Designing a minibinder for a bacterial PqqD family protein

Our target is a bacterial protein of the PqqD family, and the sequence we work with may be a single domain of it.

Target sequence: MDKDIVVIPTWVSYREIGNVYYISNSSLDKEYKFEGSSYIIWSYIVKFELASLENLISYLLLKLEKEVINFDYMKINQEVNDFVQLLRKENLIKLAN

The binder is a small protein of 85 residues, and it begins as: HSDRLVLFEFKERFEAERPGVMTPALRRRIDRKLREWERLAREFGGRPQAVIIERNPDGTFTLRALFTFTEREARRVEREVRRRQ

The two are predicted to dock like this:
């Protein structure tokens, strides 16, 4: 349902340096560097932990609408959803009910 | 038409001089490959999204770099990658 809560798992650590997030997933021995729109997406996940996935995406779209001169909702929504799917596949976030 | 976005992944596996160890030499090789992919992606309009470095159980490392392209741009960059191989 649309009540799934976004949670950052305990095996994920992260640091923000400038406009970049450096992330470590100790469960998979992976390191990540998020910049650009990926940085914004991760920063909102950190800021709004315990938000539903639906609400998180809404907050992101509102943020990006203000920052993109020729905002294309369909393209940006697709980009946000695709990146969230990547985060789930990489066990960087989980959905809790 | 060609305005749908896709998340395109460049991926390469690196053998390490010392299995499981990120030596300075290995890091330089990885950085050089990343710069190569960034230049190529920029040429075709790609926007950077993420870089992923994974230490594999066999002691190798996998580098993945993700960029957003339109579908048309992604097809062109894919052809260019194949041509360079």
């Amino acid at each position: 349902m649309d009540k799934d809560i976004v949670v950052i798992p305990t095996w994920v650590s992260y640091r923000e340096i400038g406009n970049v997030y450096y992330i470590s997933n100790s469960s998979l021995d992976k390191e990540y560097k998020f910049e650009g729109s990926s940085y914004i997406i991760w920063s909102y996940i950190v800021k709004f932990e315990l938000a539903s996935l639906e609400n998180l995406i809404s907050y992101l779209l509102l943020k990006l609408e203000k920052e993109v001169i020729n905002f294309d909702y369909m393209k940006i929504n697709q980009e946000v959803n695709d990146f969230v799917q990547l985060l789930r596949k990489e066990n960087l976030i989980k959905l809790a009910n | 038409h060609s305005d749908r976005l896709v998340l395109f992944e460049f991926k390469e596996r690196f053998e390490a001089e010392r299995p499981g160890v990120m030596t300075p030499a290995l890091r330089r090789r990885i950085d050089r490959k990343l710069r190569e992919w960034e230049r190529l992606a920029r040429e075709f309009g790609g926007r950077p999204q993420a870089v992923i470095i994974e230490r594999n159980p066999d002691g190798t490392f996998t580098l993945r770099a993700l960029f957003t392209f339109t579908e048309r741009e992604a097809r062109r960059v894919e052809r260019e990658v194949r041509r360079r191989q």

The site has two parts. One is a strand of the target, running from Asp29 to Phe34 and leading into a loop at Glu35. The other is a mostly helical surface that includes Ser37, Ser38, Lys75, Gln78, Glu79, Leu86 and Glu90. The binder's second strand lies along that target strand, with Val51, Ile53 and Arg55 making backbone hydrogen bonds to the target's Lys33, Glu31 and Asp29.

Every structure and every effect on binding that we discuss is a computed prediction, and nothing has been measured. Each design is compared with the best one so far, which we call the parent sequence.

Design 1. We begin with histidine in place of Trp37, in the binder's first helix, and this is expected to hurt binding. Neither side chain stays in contact with the target. Elsewhere, the binder's Asp3 and Thr68 lose hydrogen bonds to the target's Lys75 and Glu79, while its Arg27 gains a salt bridge to Glu31 and its Ile52 meets Lys30. The large tryptophan ring may support the binder's own fold, making the effect indirect.

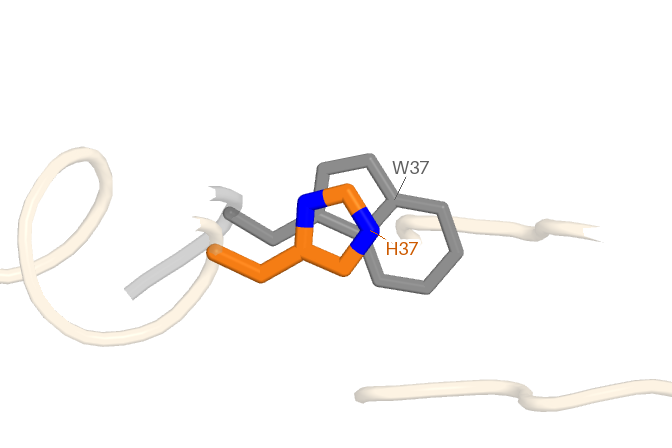
Histidine in place of binder Trp37, with no target residue near enough to draw; in these close-ups the old side chain is gray, the new one orange and the target blue. The close-ups each come from a single predicted structure, whose polar contacts are dashed; a bond that most other predictions lack is treated as absent in the text.

Design 2. Valine in place of Ile52, on the second strand, is predicted to diminish binding sharply. In the parent sequence, the isoleucine rests against the target's Tyr32. With valine, the binder can no longer be placed reliably on the target. Valine is just one carbon shorter, which suggests that this spot needs a very close fit.

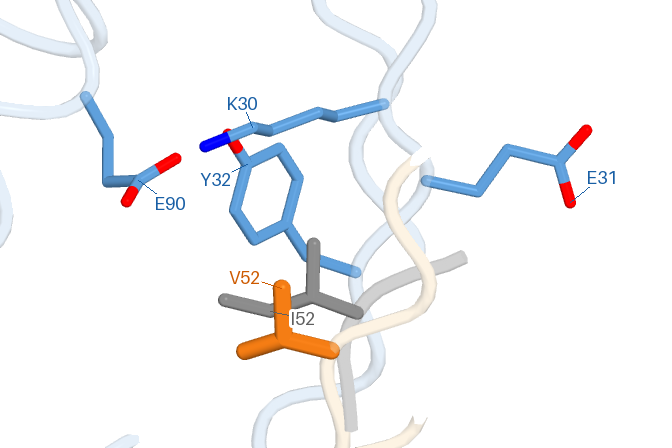
Valine in place of binder Ile52, near the target's Lys30, Glu31, Tyr32 and Glu90.

Design 3. Next comes arginine in place of Pro48, earlier on the same strand, which is expected to hurt. The proline only grazes the target's Glu35. Arginine forms a salt bridge with it, and the binder's Glu38 no longer sits close to that like charge. But the arginine also brings its positive charge near the target's Lys33. That repulsion, or the loss of proline's rigidity, may outweigh the new bridge.

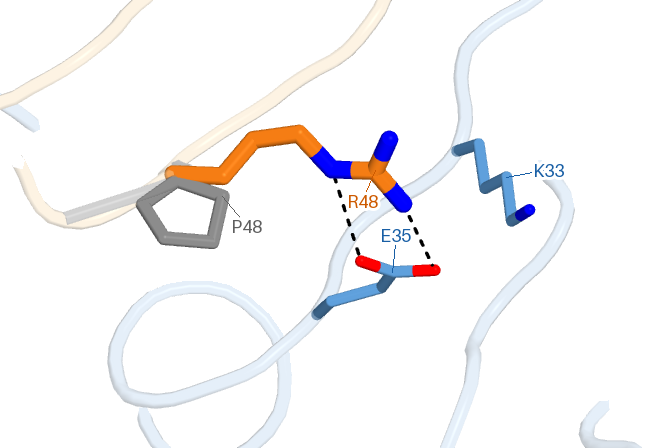
Arginine in place of binder Pro48, with the target's Lys33 and Glu35.

Design 4. Here we have glutamate in place of both Arg4 and Leu5, and histidine in place of Gln49. Together they are expected to hurt a great deal, and no dependable complex emerges. In the parent sequence, Arg4 brushes the target's Lys75 and Gln78, while Leu5 leans on Lys75 and makes a backbone hydrogen bond to Gln78. Gln49 hydrogen bonds to the target's Ser37, Ser38 and Glu79. Both nonpolar and polar contacts are disturbed, so we cannot single out a cause.

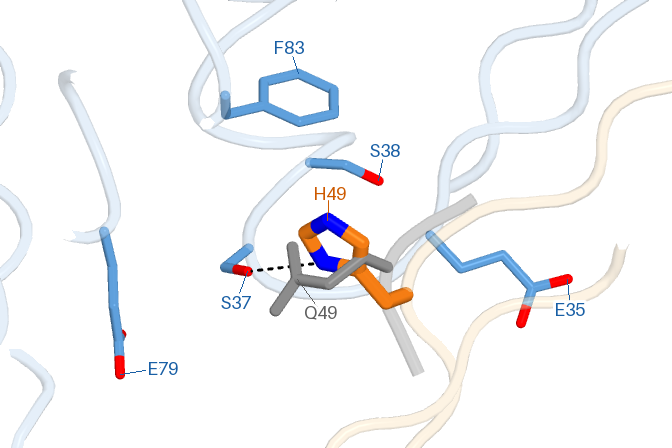
Histidine in place of binder Gln49, among the target's Glu35, Ser37, Ser38, Glu79 and Phe83.

Design 5. With glycine in place of Gln49, glutamine in place of Leu66 and isoleucine in place of Thr68, predicted binding falls steeply. The binder's position becomes uncertain. Glycine and isoleucine lack the polar groups with which Gln49 and Thr68 reach the target's Glu79. Leu66, on the third strand, lightly touches the target's Leu86, and it turns polar. Any of these could contribute.

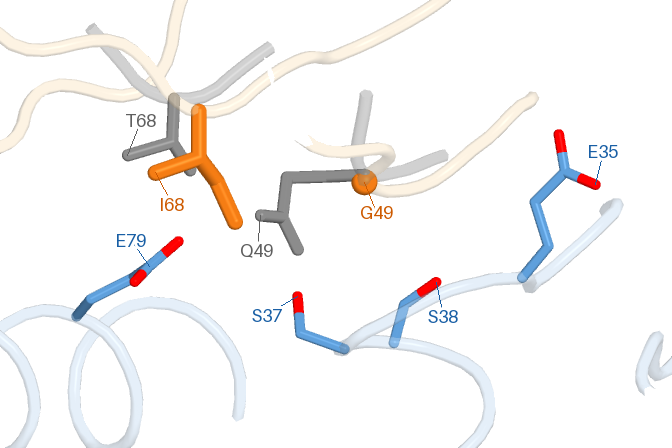
Glycine in place of binder Gln49 and isoleucine in place of Thr68, near the target's Glu35, Ser37, Ser38 and Glu79.

Design 6. Now take isoleucine in place of both Leu5 and Leu7, on the first strand, with leucine in place of Ala50, on the second. The combination is predicted to diminish binding, and it yields no reliable arrangement. In the parent sequence, Leu5 lies against the target's Lys75, Leu7 skims Leu86 and Ala50 sits against Phe34. All three stay hydrophobic, so shape is the likely problem. Leucine may crowd Phe34, though that change is not tested alone.

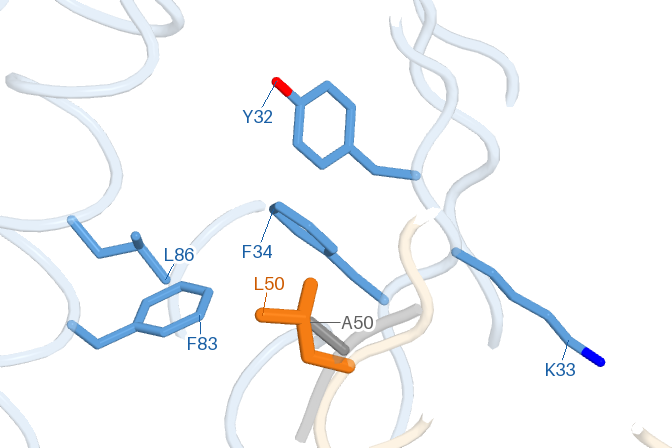
Leucine in place of binder Ala50, with the target's Tyr32, Lys33, Phe34, Phe83 and Leu86.

Design 7. Asparagine in place of Ile52 is expected to hurt badly. Isoleucine offers the target's Tyr32 a nonpolar surface, and with asparagine the model finds no convincing way to dock the binder. A shorter, polar amide is probably a poor partner for that ring, and asparagine is also less suited to a strand.

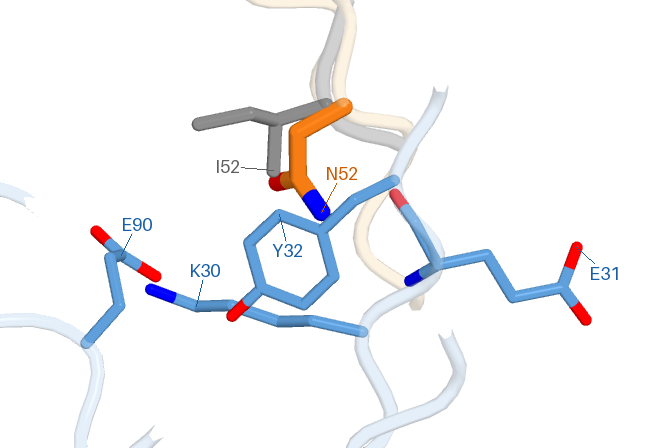
Asparagine in place of binder Ile52, laid onto the parent's pose beside the target's Lys30, Glu31, Tyr32 and Glu90.

Design 8. This design has lysine in place of Ala50, valine in place of Ile52 and histidine in place of Arg55, and it is predicted to diminish binding greatly. No trustworthy complex remains. The original residues meet the target's Phe34, Tyr32 and Asp29 respectively, the last through a salt bridge as well as the backbone. Valine alone already gives a large predicted loss, so we learn little about the other two changes.

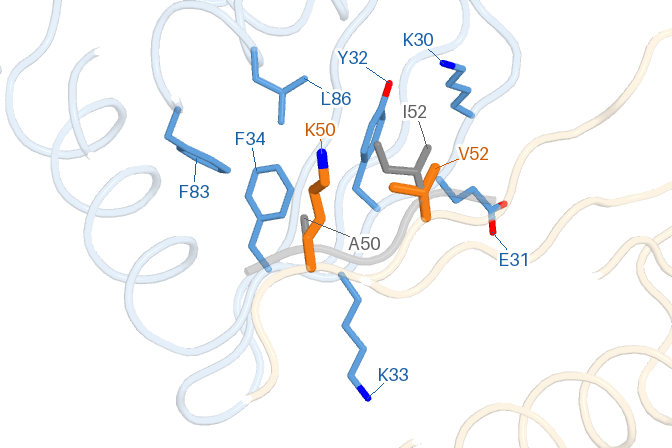
Lysine in place of binder Ala50 and valine in place of Ile52, with the target's Lys30 through Phe34, Phe83 and Leu86.

Design 9. What about phenylalanine in place of Ile52? It is expected to hurt severely. Where isoleucine fits against the target's Tyr32, the aromatic ring leaves the binder without a well-defined position. Smaller, polar and larger replacements all fare poorly, so isoleucine's particular size and shape seem to matter, beyond its being hydrophobic.

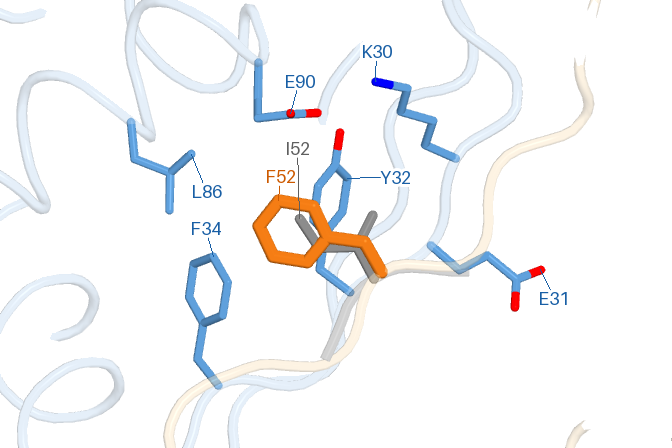
Phenylalanine in place of binder Ile52, with the target's Lys30, Glu31, Tyr32, Phe34, Leu86 and Glu90.

Design 10. Aspartate in place of Ala50 is predicted to diminish binding drastically. Alanine's methyl group tucks against the target's Phe34, and with aspartate the docking is unresolved. The change probably forces a charge into a tight, nonpolar space. The earlier designs with leucine and lysine here are also consistent with a need for something small and nonpolar.

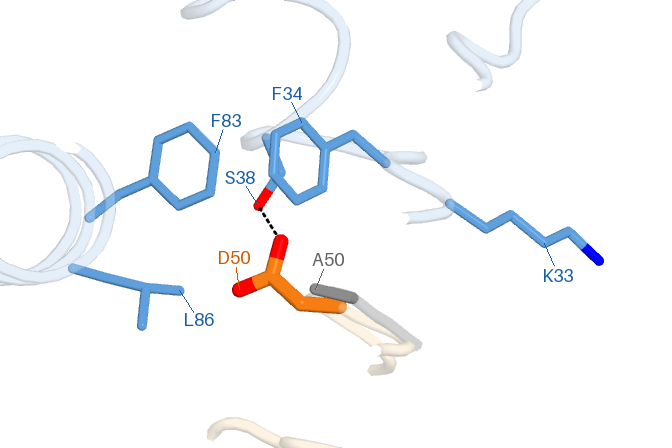
Aspartate in place of binder Ala50, near the target's Lys33, Phe34, Ser38, Phe83 and Leu86.

Design 11. On the third strand we put valine in place of Thr68, and this is expected to hurt. The two are nearly the same shape, but valine has a methyl group where threonine has a hydroxyl. It still touches the target's Glu79 but cannot hydrogen bond to it, and a new contact between the binder's Ile52 and the target's Lys30 does not compensate. We can infer that the hydroxyl is useful.

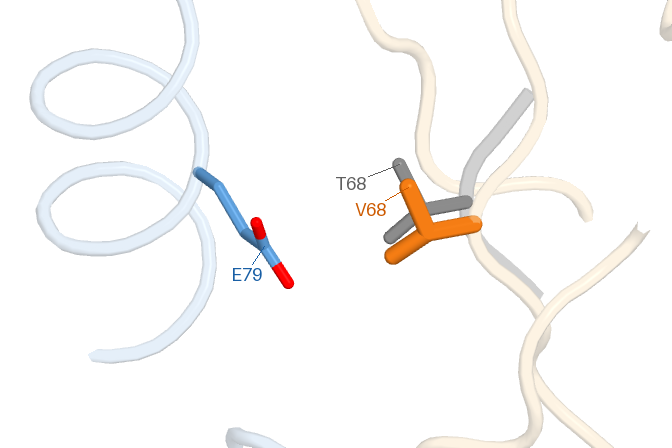
Valine in place of binder Thr68, beside the target's Glu79.

Design 12. With leucine in place of Glu54, on the second strand, we get a large predicted drop in binding. The glutamate lies along the target's Lys30 and forms a salt bridge with it, whereas the leucine version has no dependable placement. This change both removes a charge and adds a bulky, greasy group beside a charged residue. On its own, it cannot tell us which matters.

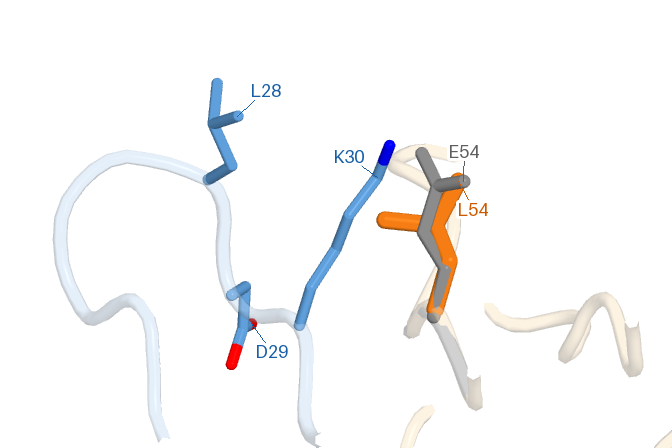
Leucine in place of binder Glu54, with the target's Leu28, Asp29 and Lys30.

Design 13. Serine in place of Gln49 is expected to leave binding about the same, so the parent sequence stays. Serine gives up glutamine's hydrogen bonds to the target's Ser37 and Glu79, and the binder's Arg47 loses its salt bridge to Glu79. However, serine still hydrogen bonds to Ser38, and its backbone pairs with that of Glu35. A small polar residue apparently does enough here.

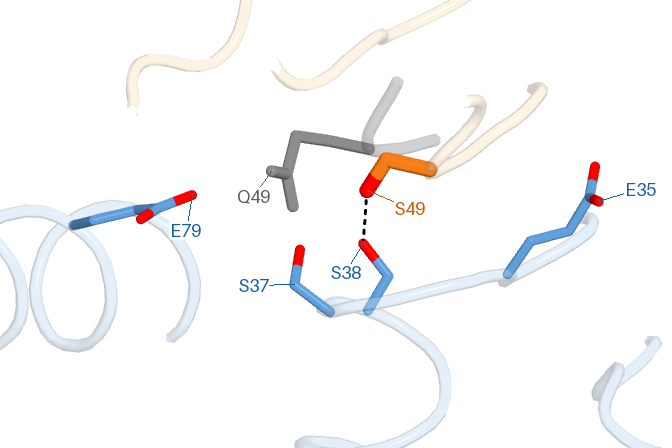
Serine in place of binder Gln49, with the target's Glu35, Ser37, Ser38 and Glu79.

Design 14. Glutamate in place of Lys11, on the first strand, is expected to help, and this design becomes the parent sequence. Neither residue has a lasting contact with the target, so the contacts do not explain the gain. Reversing the charge might affect the binder's own stability or its overall electrostatics.

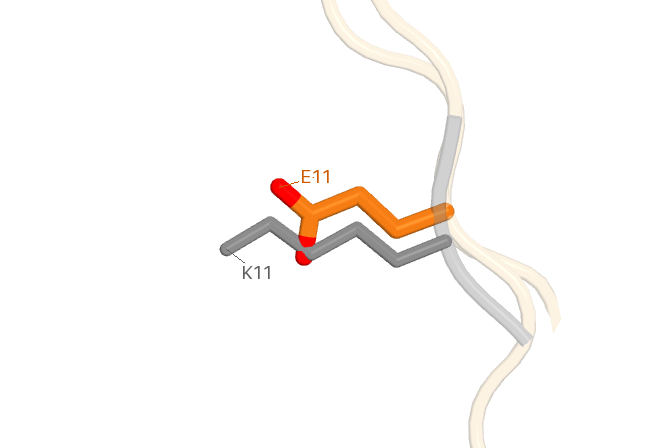
Glutamate in place of binder Lys11, with no target residue close enough to show.

Design 15. Keeping Glu11, we add tyrosine in place of Phe8, glycine in place of Glu54 and glutamine in place of Glu73. This is predicted to boost binding strongly, and all three changes pass into the parent sequence. Positions 8 and 73, on the first strand and second helix, make no steady contact with the target before or after. Glu54, which by now rests on the target's Lys30 without a salt bridge, gives way to a glycine that only grazes Asp29 and Lys30. The binder's Leu5 also gains contact with the target's Glu79. No single change can take the credit, but glutamate at 54 is evidently dispensable here. Leucine's trouble may therefore have been its nonpolar bulk.

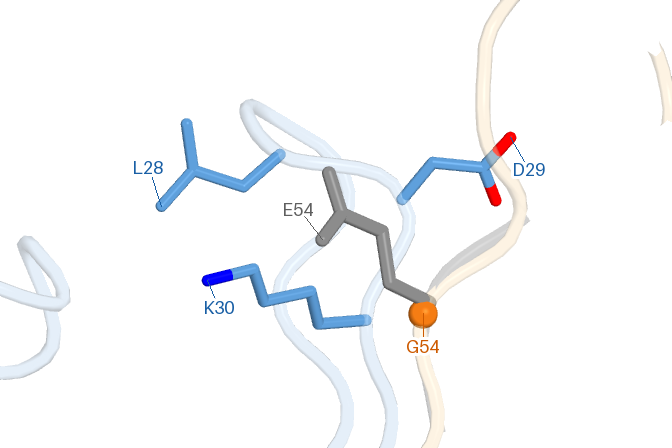
Glycine in place of binder Glu54, next to the target's Leu28, Asp29 and Lys30.

Design 16. We return to phenylalanine in place of Ile52, now in the new parent sequence, and it is again expected to hurt greatly. This time we can see the contacts. Isoleucine touches the target's Lys30 and Tyr32, while the ring touches Tyr32, Phe34, Leu86 and Glu90. The binder's Arg4 gains contact with Lys75, and its Arg27 bridges to Glu31. But its Arg55 loses the backbone bond to Asp29, and Arg47 and Gln49 both let go of Glu79. The ring probably wedges the partners out of alignment, so touching more of the target need not mean a better fit.

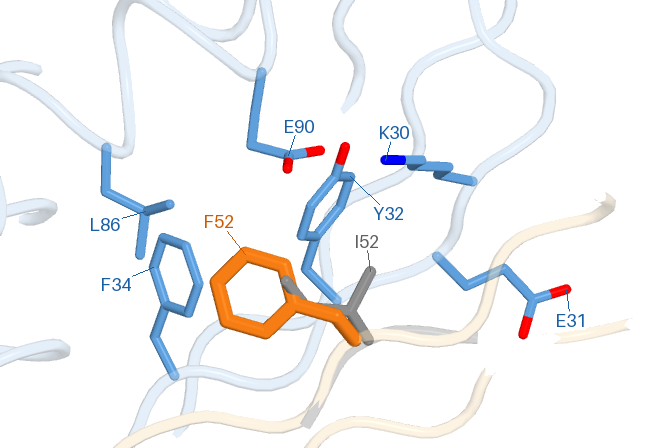
Phenylalanine in place of Ile52 in the updated binder, among the target's Lys30, Glu31, Tyr32, Phe34, Leu86 and Glu90.

Design 17. Glutamate in place of Ser2, in the binder's opening loop, makes little difference to predicted binding and is not kept. Serine brushes the target's Asp72 and Lys75. Glutamate puts a like charge near Asp72, and the binder's Leu5 slips off Glu79. A chain end like this is probably flexible enough to absorb the change.

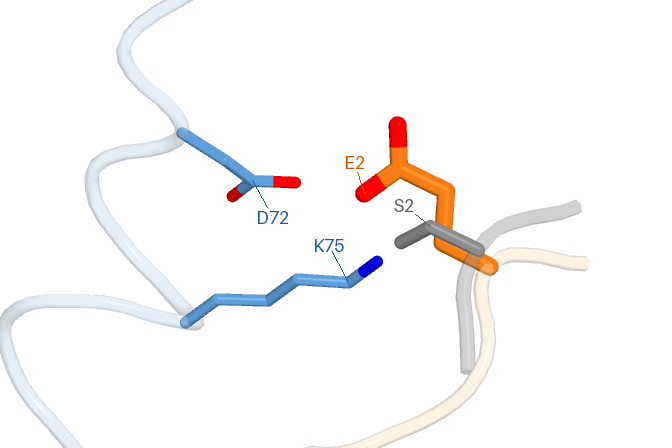
Glutamate in place of binder Ser2, near the target's Asp72 and Lys75.

Design 18. Phenylalanine in place of Gln49, glutamate in place of Gly54 and isoleucine in place of Leu66 are together predicted to diminish binding substantially. Phenylalanine keeps the backbone bonds to the target's Glu35 and Ser38, and presses against Ser37, Ser38, Glu79 and Phe83. It cannot make glutamine's side-chain hydrogen bonds to Ser38 and Glu79. The restored glutamate lies against Lys30, and isoleucine, like leucine, only skims Leu86. The binder's Leu5 and Arg47 both lose Glu79. A bulky ring in a polar spot is a plausible cause, but it is not the only change.

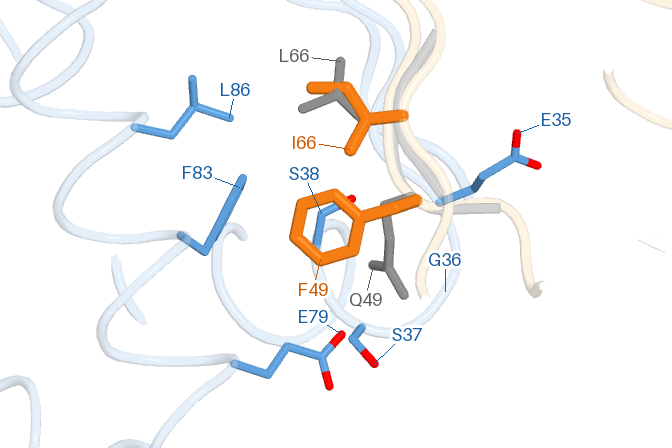
Phenylalanine in place of binder Gln49 and isoleucine in place of Leu66, with the target's Glu35 through Ser38, Glu79, Phe83 and Leu86.

Design 19. Here phenylalanine in place of Gln49 and glutamate in place of Gly54 come with alanine in place of Glu78, in the second helix. The set is expected to hurt heavily. Position 78 stays clear of the target with either residue. The ring lies against the target's Ser37, Ser38 and Phe83, glutamate returns to Lys30, and the binder's Leu5 and Arg47 again lose Glu79. The similar outcome points to the two shared changes, although we cannot separate them.

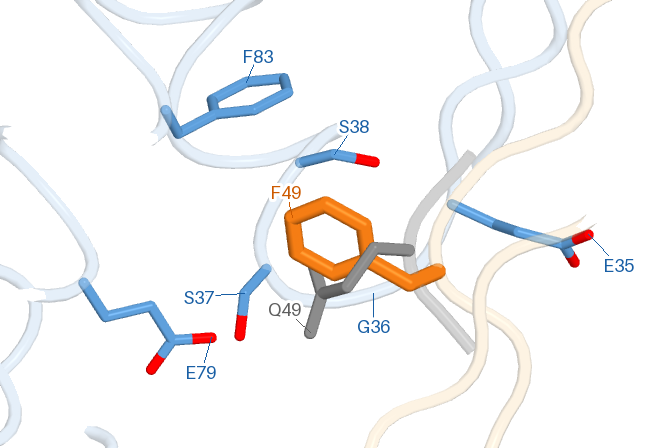
Phenylalanine in place of binder Gln49, with the target's Glu35 through Ser38, Glu79 and Phe83.

The best overall is design 15, which carries Tyr8, Glu11, Gly54 and Gln73. It is predicted to bind far better than the starting design, with a confidently modelled interface.

Its sequence is: HSDRLVLYEFEERFEAERPGVMTPALRRRIDRKLREWERLAREFGGRPQAVIIGRNPDGTFTLRALFTFTERQARRVEREVRRRQ

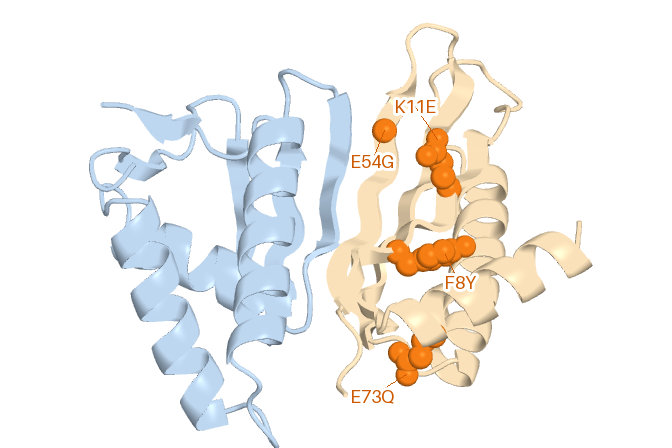
The whole final complex, with the target in pale blue, the binder in pale orange and the side chains that differ from the start as orange spheres.

So what does this target want? The predictions favor a binder strand that pairs, backbone to backbone, with the target from Asp29 to Glu35. Along that strand, they favor a small nonpolar alanine at binder position 50 against Phe34, and isoleucine at 52 against Tyr32. Position 49 suits a polar side chain, glutamine or serine, that can hydrogen bond to the target's Ser38, and position 68 suits a hydroxyl that can reach Glu79.

Around this core, the best model keeps the binder's Leu5 against the target's Lys75 and Glu79. It also has salt bridges from the binder's Arg47, Arg55 and Arg64 to Glu79, Asp29 and Glu90, though their individual worth is not established. Glycine at 54 belongs to the favored combination, and residues away from the interface, such as Trp37 and Glu11, appear to matter too.

The predictions argue against aspartate at binder position 50, valine, asparagine or phenylalanine at 52, leucine at 54, and arginine at 48 beside the target's Lys33. Less certainly, they also argue against bulky side chains at 49 and 50. Above all, they favor a close fit along the paired strands over added bulk.